Interviewer: The site on this SEC-C motif-containing protein from Actinomycetes features a tryptophan, set on a strand among phenylalanines and a methionine.

The target sequence is MHRGEETAETAVRLMRSRFSAFAVEDEAYLLATWHPATRPERIGFDDGTRWTRLEVVRTEGGGPEDDRGLVEFRAHYLAGTEPGEMHEVSRFVRHDGRWVYVRGKVS

The starting nanobody is QVQLVESGGGLVQVGGSLRLSCVVSGSISDLDYTGWYRQAPGKRREMVADIKADGSTNYAGSVKGRFTISRDNAKKTSYLQMNNVKPEDTGVYYCRLGLIDSYWGQGTQVTVSS

Designer: That is the target's W51, near its F19, F22, F73 and M86, where the binder's CDR3 loop rests. Numbering runs sequentially along each chain, without an antibody scheme. Every structure and outcome here is computed, with no experiment behind it.

Interviewer: Each variant faces the baseline, the best design so far. In the binder, CDR1's I28 grazes target R103, and CDR3's R96 forms a salt bridge with target D46. Is I28L/R96G predicted to be tolerated without loss of affinity?

Designer: No, predicted affinity falls sharply, and no reliable pose emerges. Glycine cannot make that salt bridge, a plausible cause, though either mutation could be responsible.

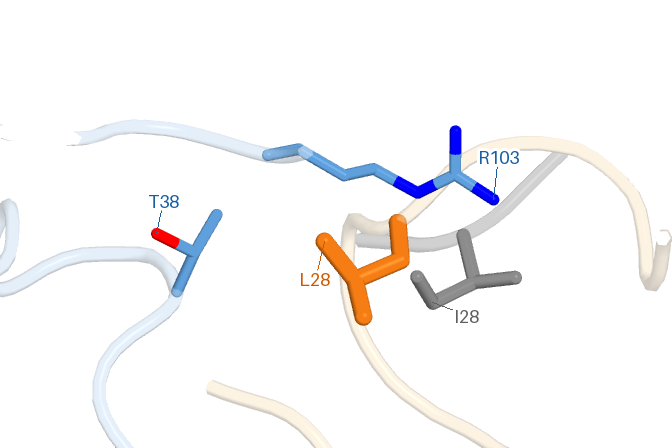
I28L near target T38 and R103, overlaid on the baseline pose, with the old side chain gray, the new one orange and target residues blue. Each close-up shows one of several predicted models, with close polar atoms joined by dashes; some don't hold up in repeat predictions, and the text doesn't count them.

Interviewer: G98, in CDR3, only brushes target V106. Is G98Q predicted to bind better, worse or the same?

Designer: Much worse. Glutamine merely skims the target's Y101 and G104. Binder L99 gains packing, but Y33 loses target V106 and I100 loses target F73, suggesting that the loop sits differently.

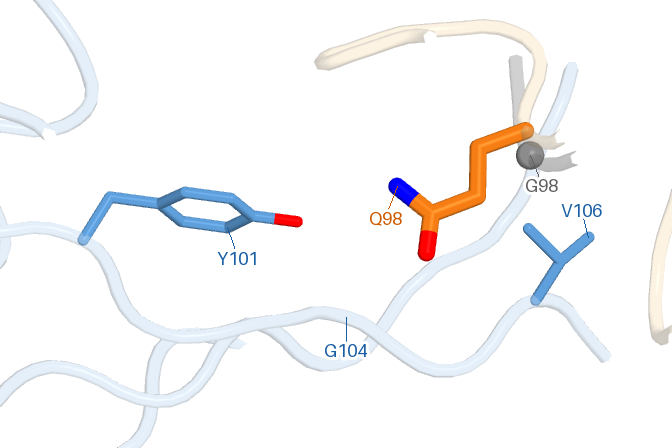
G98Q with target Y101, G104 and V106.

Interviewer: R96F/L99F replaces the arginine paired with target D46 and a CDR3 leucine lying against target M86. Is predicted binding lost?

Designer: Yes, it declines steeply, with no dependable pose. The salt bridge is again impossible, but two added rings might also crowd the loop.

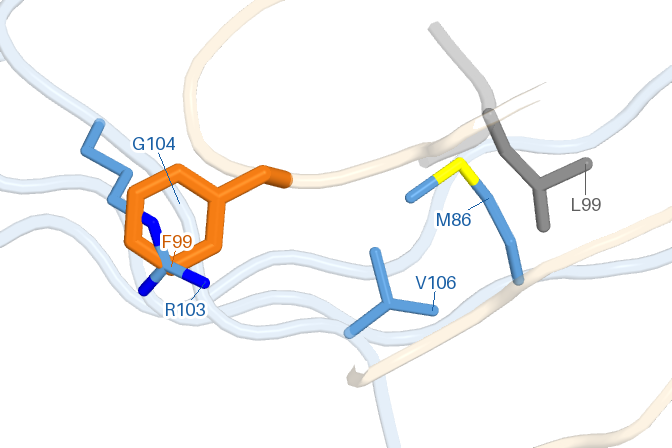
L99F overlaid on the baseline pose, with target M86, R103, G104 and V106.

Interviewer: Back to the glycine beside target V106. How does predicted binding shift, if at all, with G98L?

Designer: Far downward. Leucine scarcely reaches target M86 and V106, while binder D32 loses its hydrogen bond and packing with V106. That looks like a poor exchange.

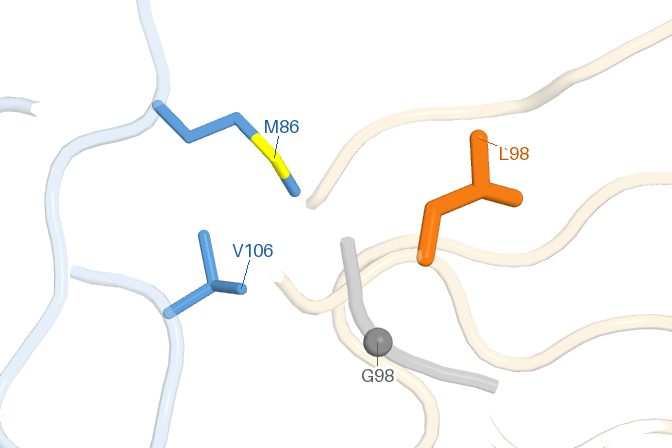
G98L with target M86 and V106.

Interviewer: CDR3's I100 nestles among target F19, F22, W51, F73 and M86. True or false: I100F is predicted to bind less tightly.

Designer: True, by a wide margin. Phenylalanine keeps those partners and adds target M15, so the contacts don't explain it. Perhaps a rigid ring fits this hydrophobic pocket badly.

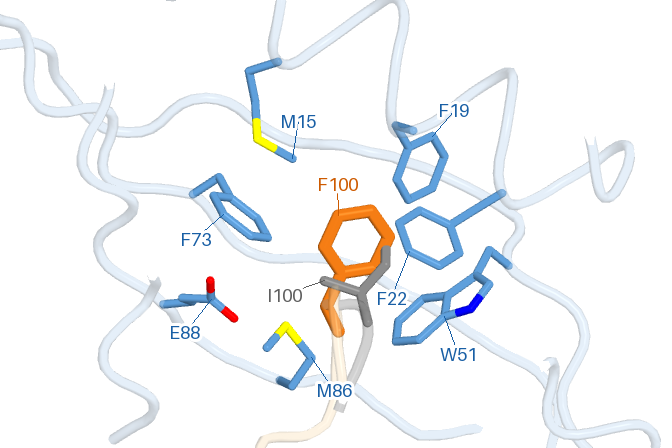
I100F among target M15, F19, F22, W51, F73, M86 and E88.

Interviewer: CDR3's D101 forms a salt bridge with target R18 and rests against the target's F22, W34 and Y101, close to the like charge of its E88. Does predicted affinity survive D101Y?

Designer: No, it drops. Tyrosine keeps the aromatic packing but only leans on R18. Elsewhere, binder R96 switches from target D46 to D47, and binder W104 loses its hydrogen bond to target G44. The ring may be displacing the binder.

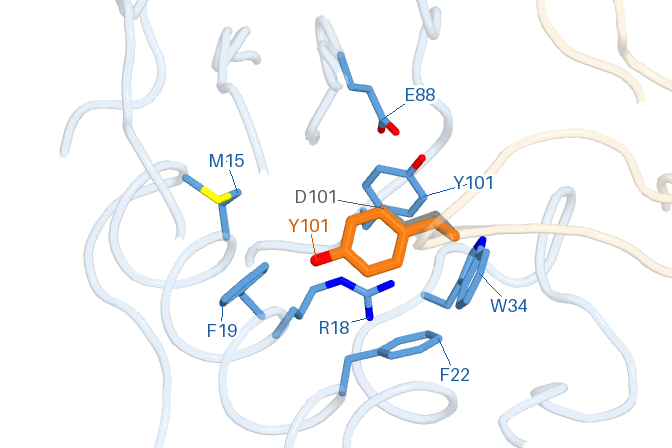
D101Y with target R18, F22, W34, E88 and Y101.

Interviewer: CDR1's D30 lightly touches target R103. CDR3's Y103 lies against target W34 and P40 and hydrogen-bonds to the backbone of target T38. Is D30E/Y103Q better, worse or the same in the prediction?

Designer: Far worse, without a trustworthy pose. I suspect the missing ring, since tryptophan and proline offer good surfaces for aromatic packing, but D30E could contribute.

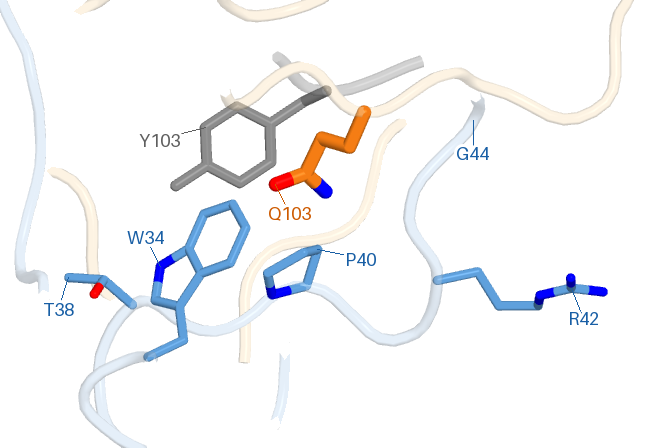
Y103Q with target W34, T38, P40, R42 and G44.

Interviewer: D101L/Y103K changes both the partner of target R18 and that tyrosine against target W34. Does modelled binding decline?

Designer: Yes, heavily, and the binder finds no convincing placement. A charge pair and an aromatic ring go together, so I cannot divide the blame.

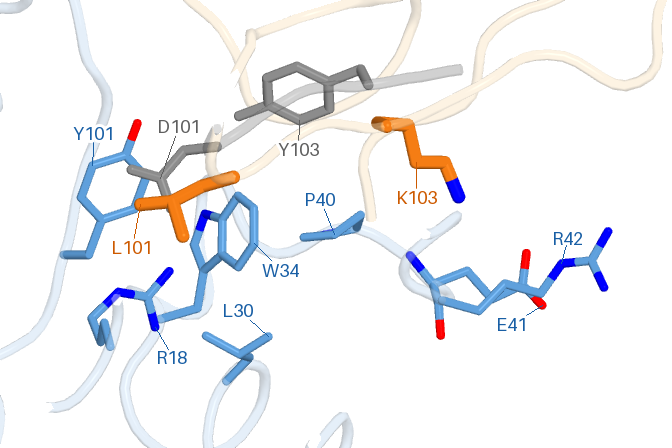
D101L/Y103K with target R18, W34, P40 and Y101.

Interviewer: L99 contacts target M86, and I100 fills the pocket by target W51. Which way, if any, does L99K/I100L move predicted binding?

Designer: Upward, and this becomes the baseline. Leucine keeps the same pocket partners. Lysine lies along target W51, Y77 and M86, forming a salt bridge with target D46 and a hydrogen bond with target T49. Binder Y37 also reaches D46. Lysine's greasy stem and charged tip seem suited to the pocket's rim, though neither mutation appears alone.

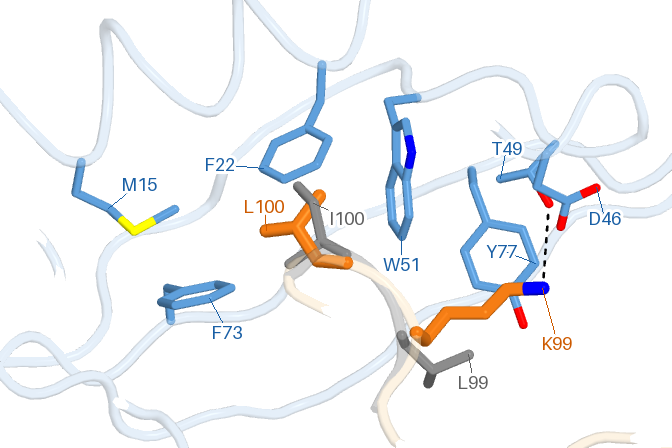
L99K/I100L with target F22, D46, T49, W51, F73 and Y77.

Interviewer: D101 still pairs with target R18. True or false: adding D101I weakens predicted binding.

Designer: True, greatly. Isoleucine keeps the aromatic neighbours but loses R18, probably leaving the target's R18 and E88 without a polar partner here.

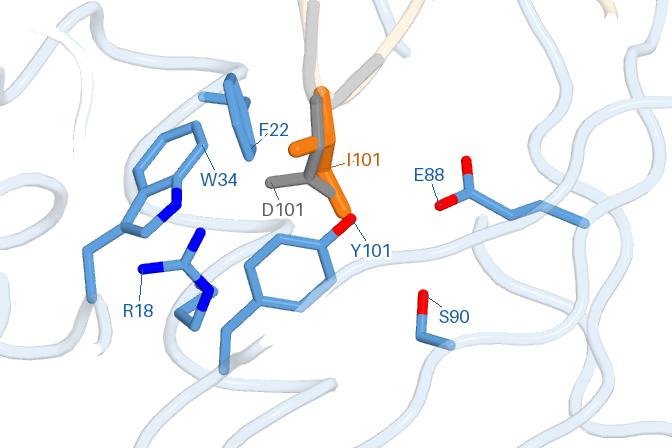
D101I with target R18, F22, W34, E88 and Y101.

Interviewer: G98 now has no consistent target contact. Is G98R tolerated in the model?

Designer: No, predicted affinity collapses, and no pose is credible. A long, charged side chain may be hard to accommodate here, but there are no dependable contacts to confirm that.

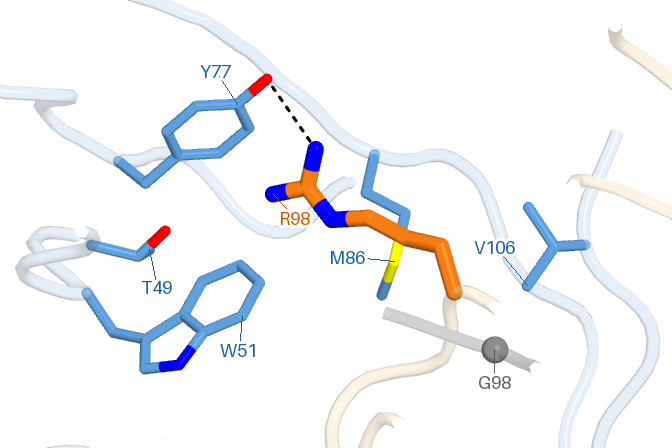
G98R with target T49, W51, Y77, M86 and V106.

Interviewer: L100 occupies the hydrophobic pocket, and Y103 covers target W34 and P40. Is L100V/Y103G expected to bind better, worse or the same?

Designer: Much worse, with the placement unresolved. Both side chains shrink, presumably giving up buried surface at two sites.

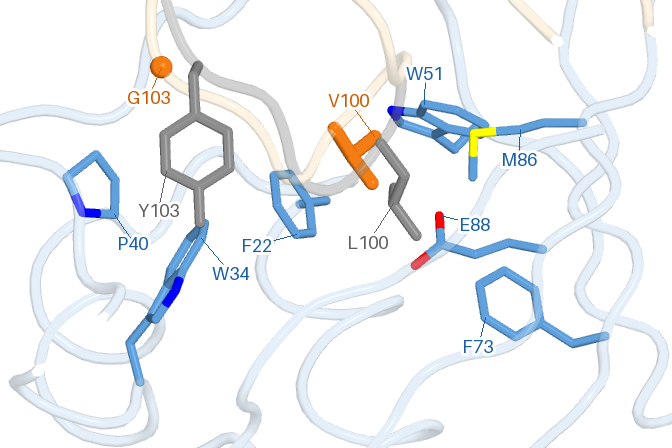
L100V/Y103G with target F22, W34, P40, W51 and F73.

Interviewer: CDR1's D32 lies against target V106 and hydrogen-bonds to its backbone, while Y103 bonds to the backbone of target T38. Is predicted binding lost with D32R/Y103F?

Designer: Yes, it declines. Arginine keeps the V106 packing without the bond. Phenylalanine, lacking the hydroxyl, only grazes T38 and leaves target W34 and P40. Either loss could matter.

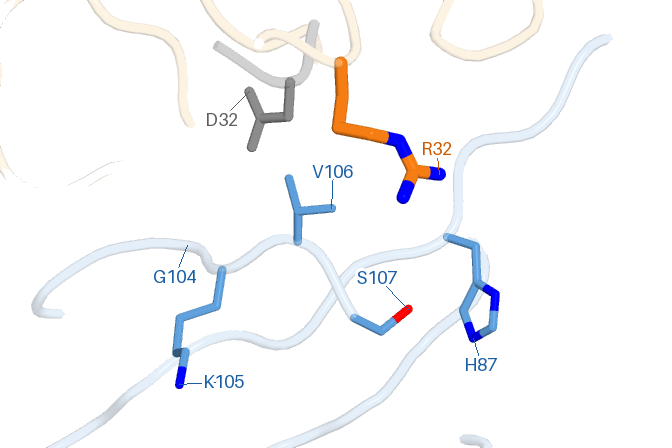
D32R with target H87, G104, K105, V106 and S107.

Interviewer: How does predicted binding shift when D32Y alone changes that partner of target V106?

Designer: Steeply downward. Tyrosine still touches V106, but the hydrogen bond disappears, as does binder A53's contact with target S107. This strand seems to prefer a small hydrogen-bonding neighbour.

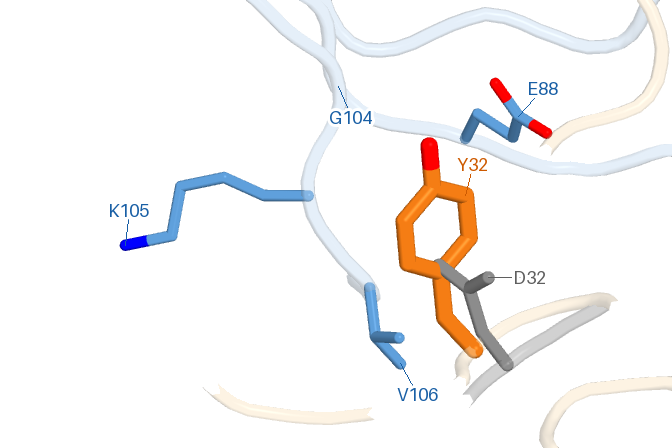
D32Y with target E88, G104, K105 and V106.

Interviewer: G98I again replaces the glycine with no regular contact. True or false: it is predicted to bind less tightly.

Designer: False; it is roughly equal, and the baseline stays. Isoleucine just brushes target M86 and V106, but the pose shifts. Binder D32 trades V106 for a salt bridge with target K105, while K99 and L100 gain backbone hydrogen bonds involving target G104 and E88. These may compensate, though why isoleucine manages this and leucine didn't is unclear.

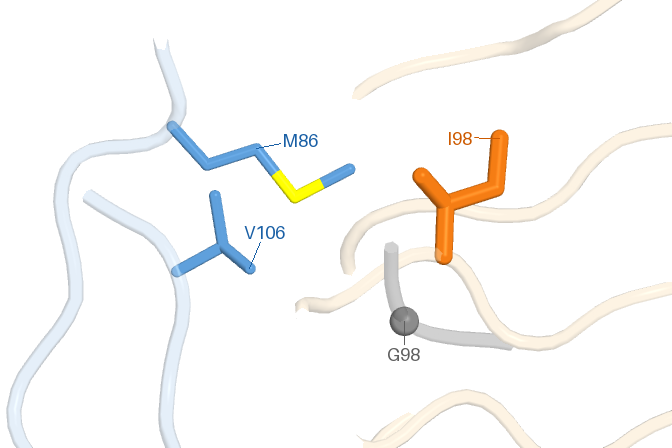
G98I with target M86 and V106.

Interviewer: D101 sits between its partner, target R18, and the like-charged target E88. Is D101R tolerated without a predicted loss?

Designer: No, predicted affinity drops a long way. Arginine forms a salt bridge with E88 and a hydrogen bond with the target's Y101, but loses R18. It probably swaps one repulsion for another while adding bulk.

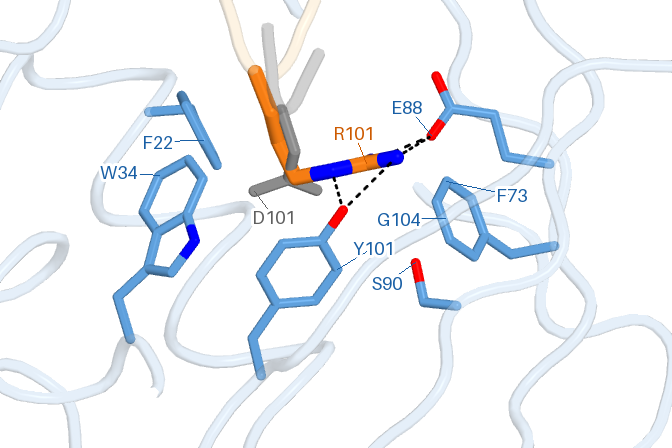
D101R with target F22, W34, E88, S90 and Y101.

Interviewer: And D101N, between the same two target charges: better, worse or the same in predicted binding?

Designer: Better, and it is carried forward. Asparagine hydrogen-bonds to both R18 and E88 and keeps the aromatic packing, although binder Y37 lets go of target D46. Being aspartate-sized, neutral and able to donate and accept hydrogen bonds, it apparently satisfies both charges.

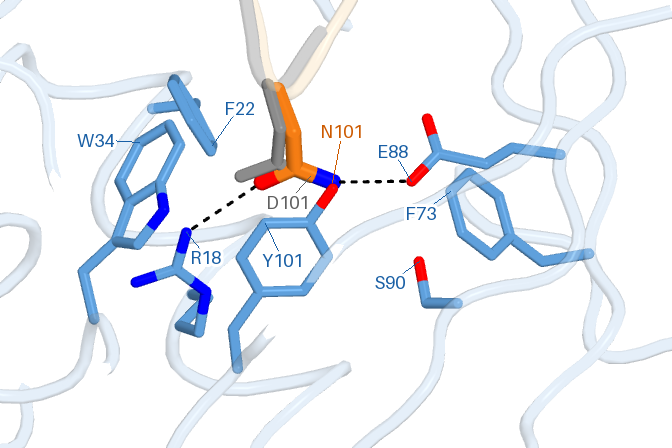
D101N with target R18, F22, W34, E88 and Y101.

Interviewer: L100M/N101Y changes the pocket leucine and the asparagine linking target R18 and E88. Is predicted binding lost?

Designer: Yes, severely. Methionine keeps the pocket contacts and tyrosine touches more of the target, including M15, but its position's hydrogen bonds vanish. That echoes D101Y, though methionine may share the blame.

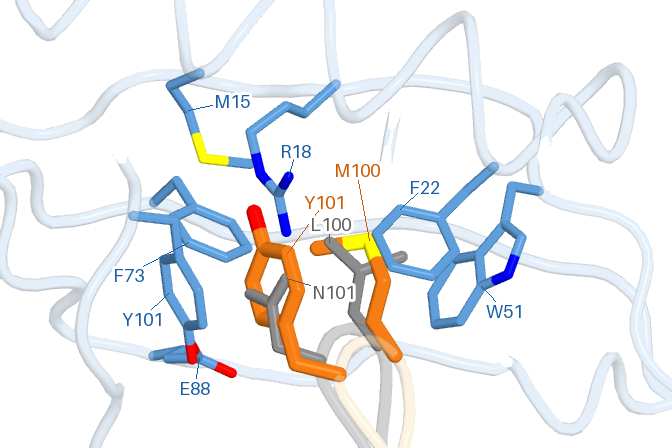
L100M/N101Y with target M15, R18, F22, W51, E88 and Y101.

Interviewer: K99 now simply rests on target Y77 and M86, and CDR3's S102 skims target W34. How does predicted binding shift with K99R/S102Y?

Designer: It hardly shifts, so the baseline holds. Arginine keeps that packing and hydrogen-bonds to Y77. Tyrosine meets target F22 and I43 and bonds to the backbone of target G44. Binder N101 loses F22, which may offset the gains.

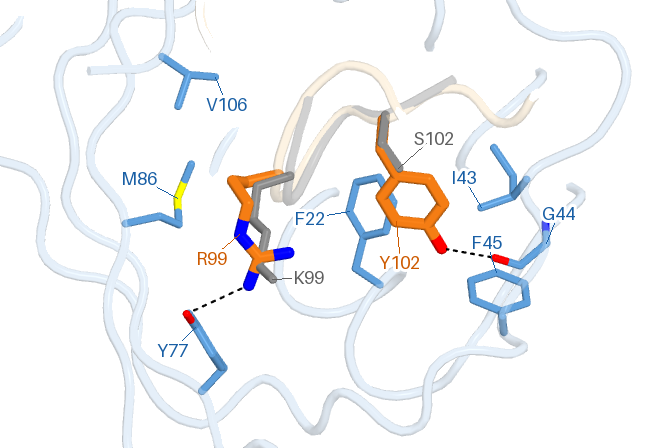
K99R/S102Y with target F22, I43, G44, Y77 and M86.

Interviewer: Which design comes out best overall?

Designer: L99K/I100L/D101N, which has a confidently modelled interface and is predicted to bind far better than the start.

Its sequence is QVQLVESGGGLVQVGGSLRLSCVVSGSISDLDYTGWYRQAPGKRREMVADIKADGSTNYAGSVKGRFTISRDNAKKTSYLQMNNVKPEDTGVYYCRLGKLNSYWGQGTQVTVSS

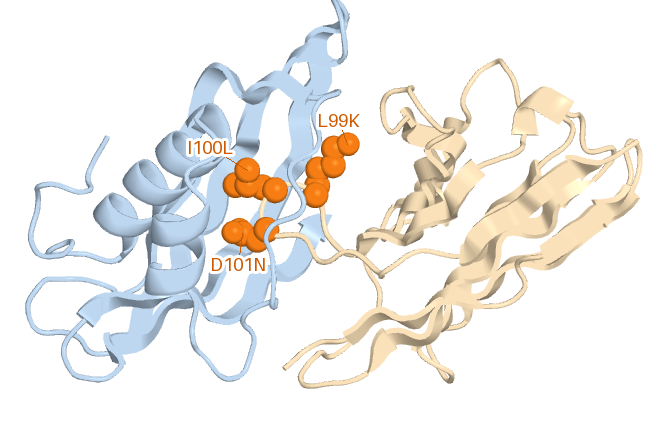
The final complex, with the target pale blue, the binder pale orange and side chains differing from the start as orange spheres.

Interviewer: What does this target want from a binder?

Designer: The predictions favor an interface centred on CDR3. Position 100 takes an aliphatic side chain such as leucine in the pocket around target W51. Position 101 suits a compact, neutral hydrogen-bonder between target R18 and E88, and position 99 a long, basic residue along target Y77 and M86.

They also favor keeping binder D32 against target V106, R96 paired with target D46, and Y103 on target W34, T38 and P40, though the last two are only changed alongside other mutations. Glycine is the safest choice at 98, matched only by isoleucine. They disfavor phenylalanine at 100, bulky or purely hydrophobic residues at 101, and extra packing bought at the cost of hydrogen bonds.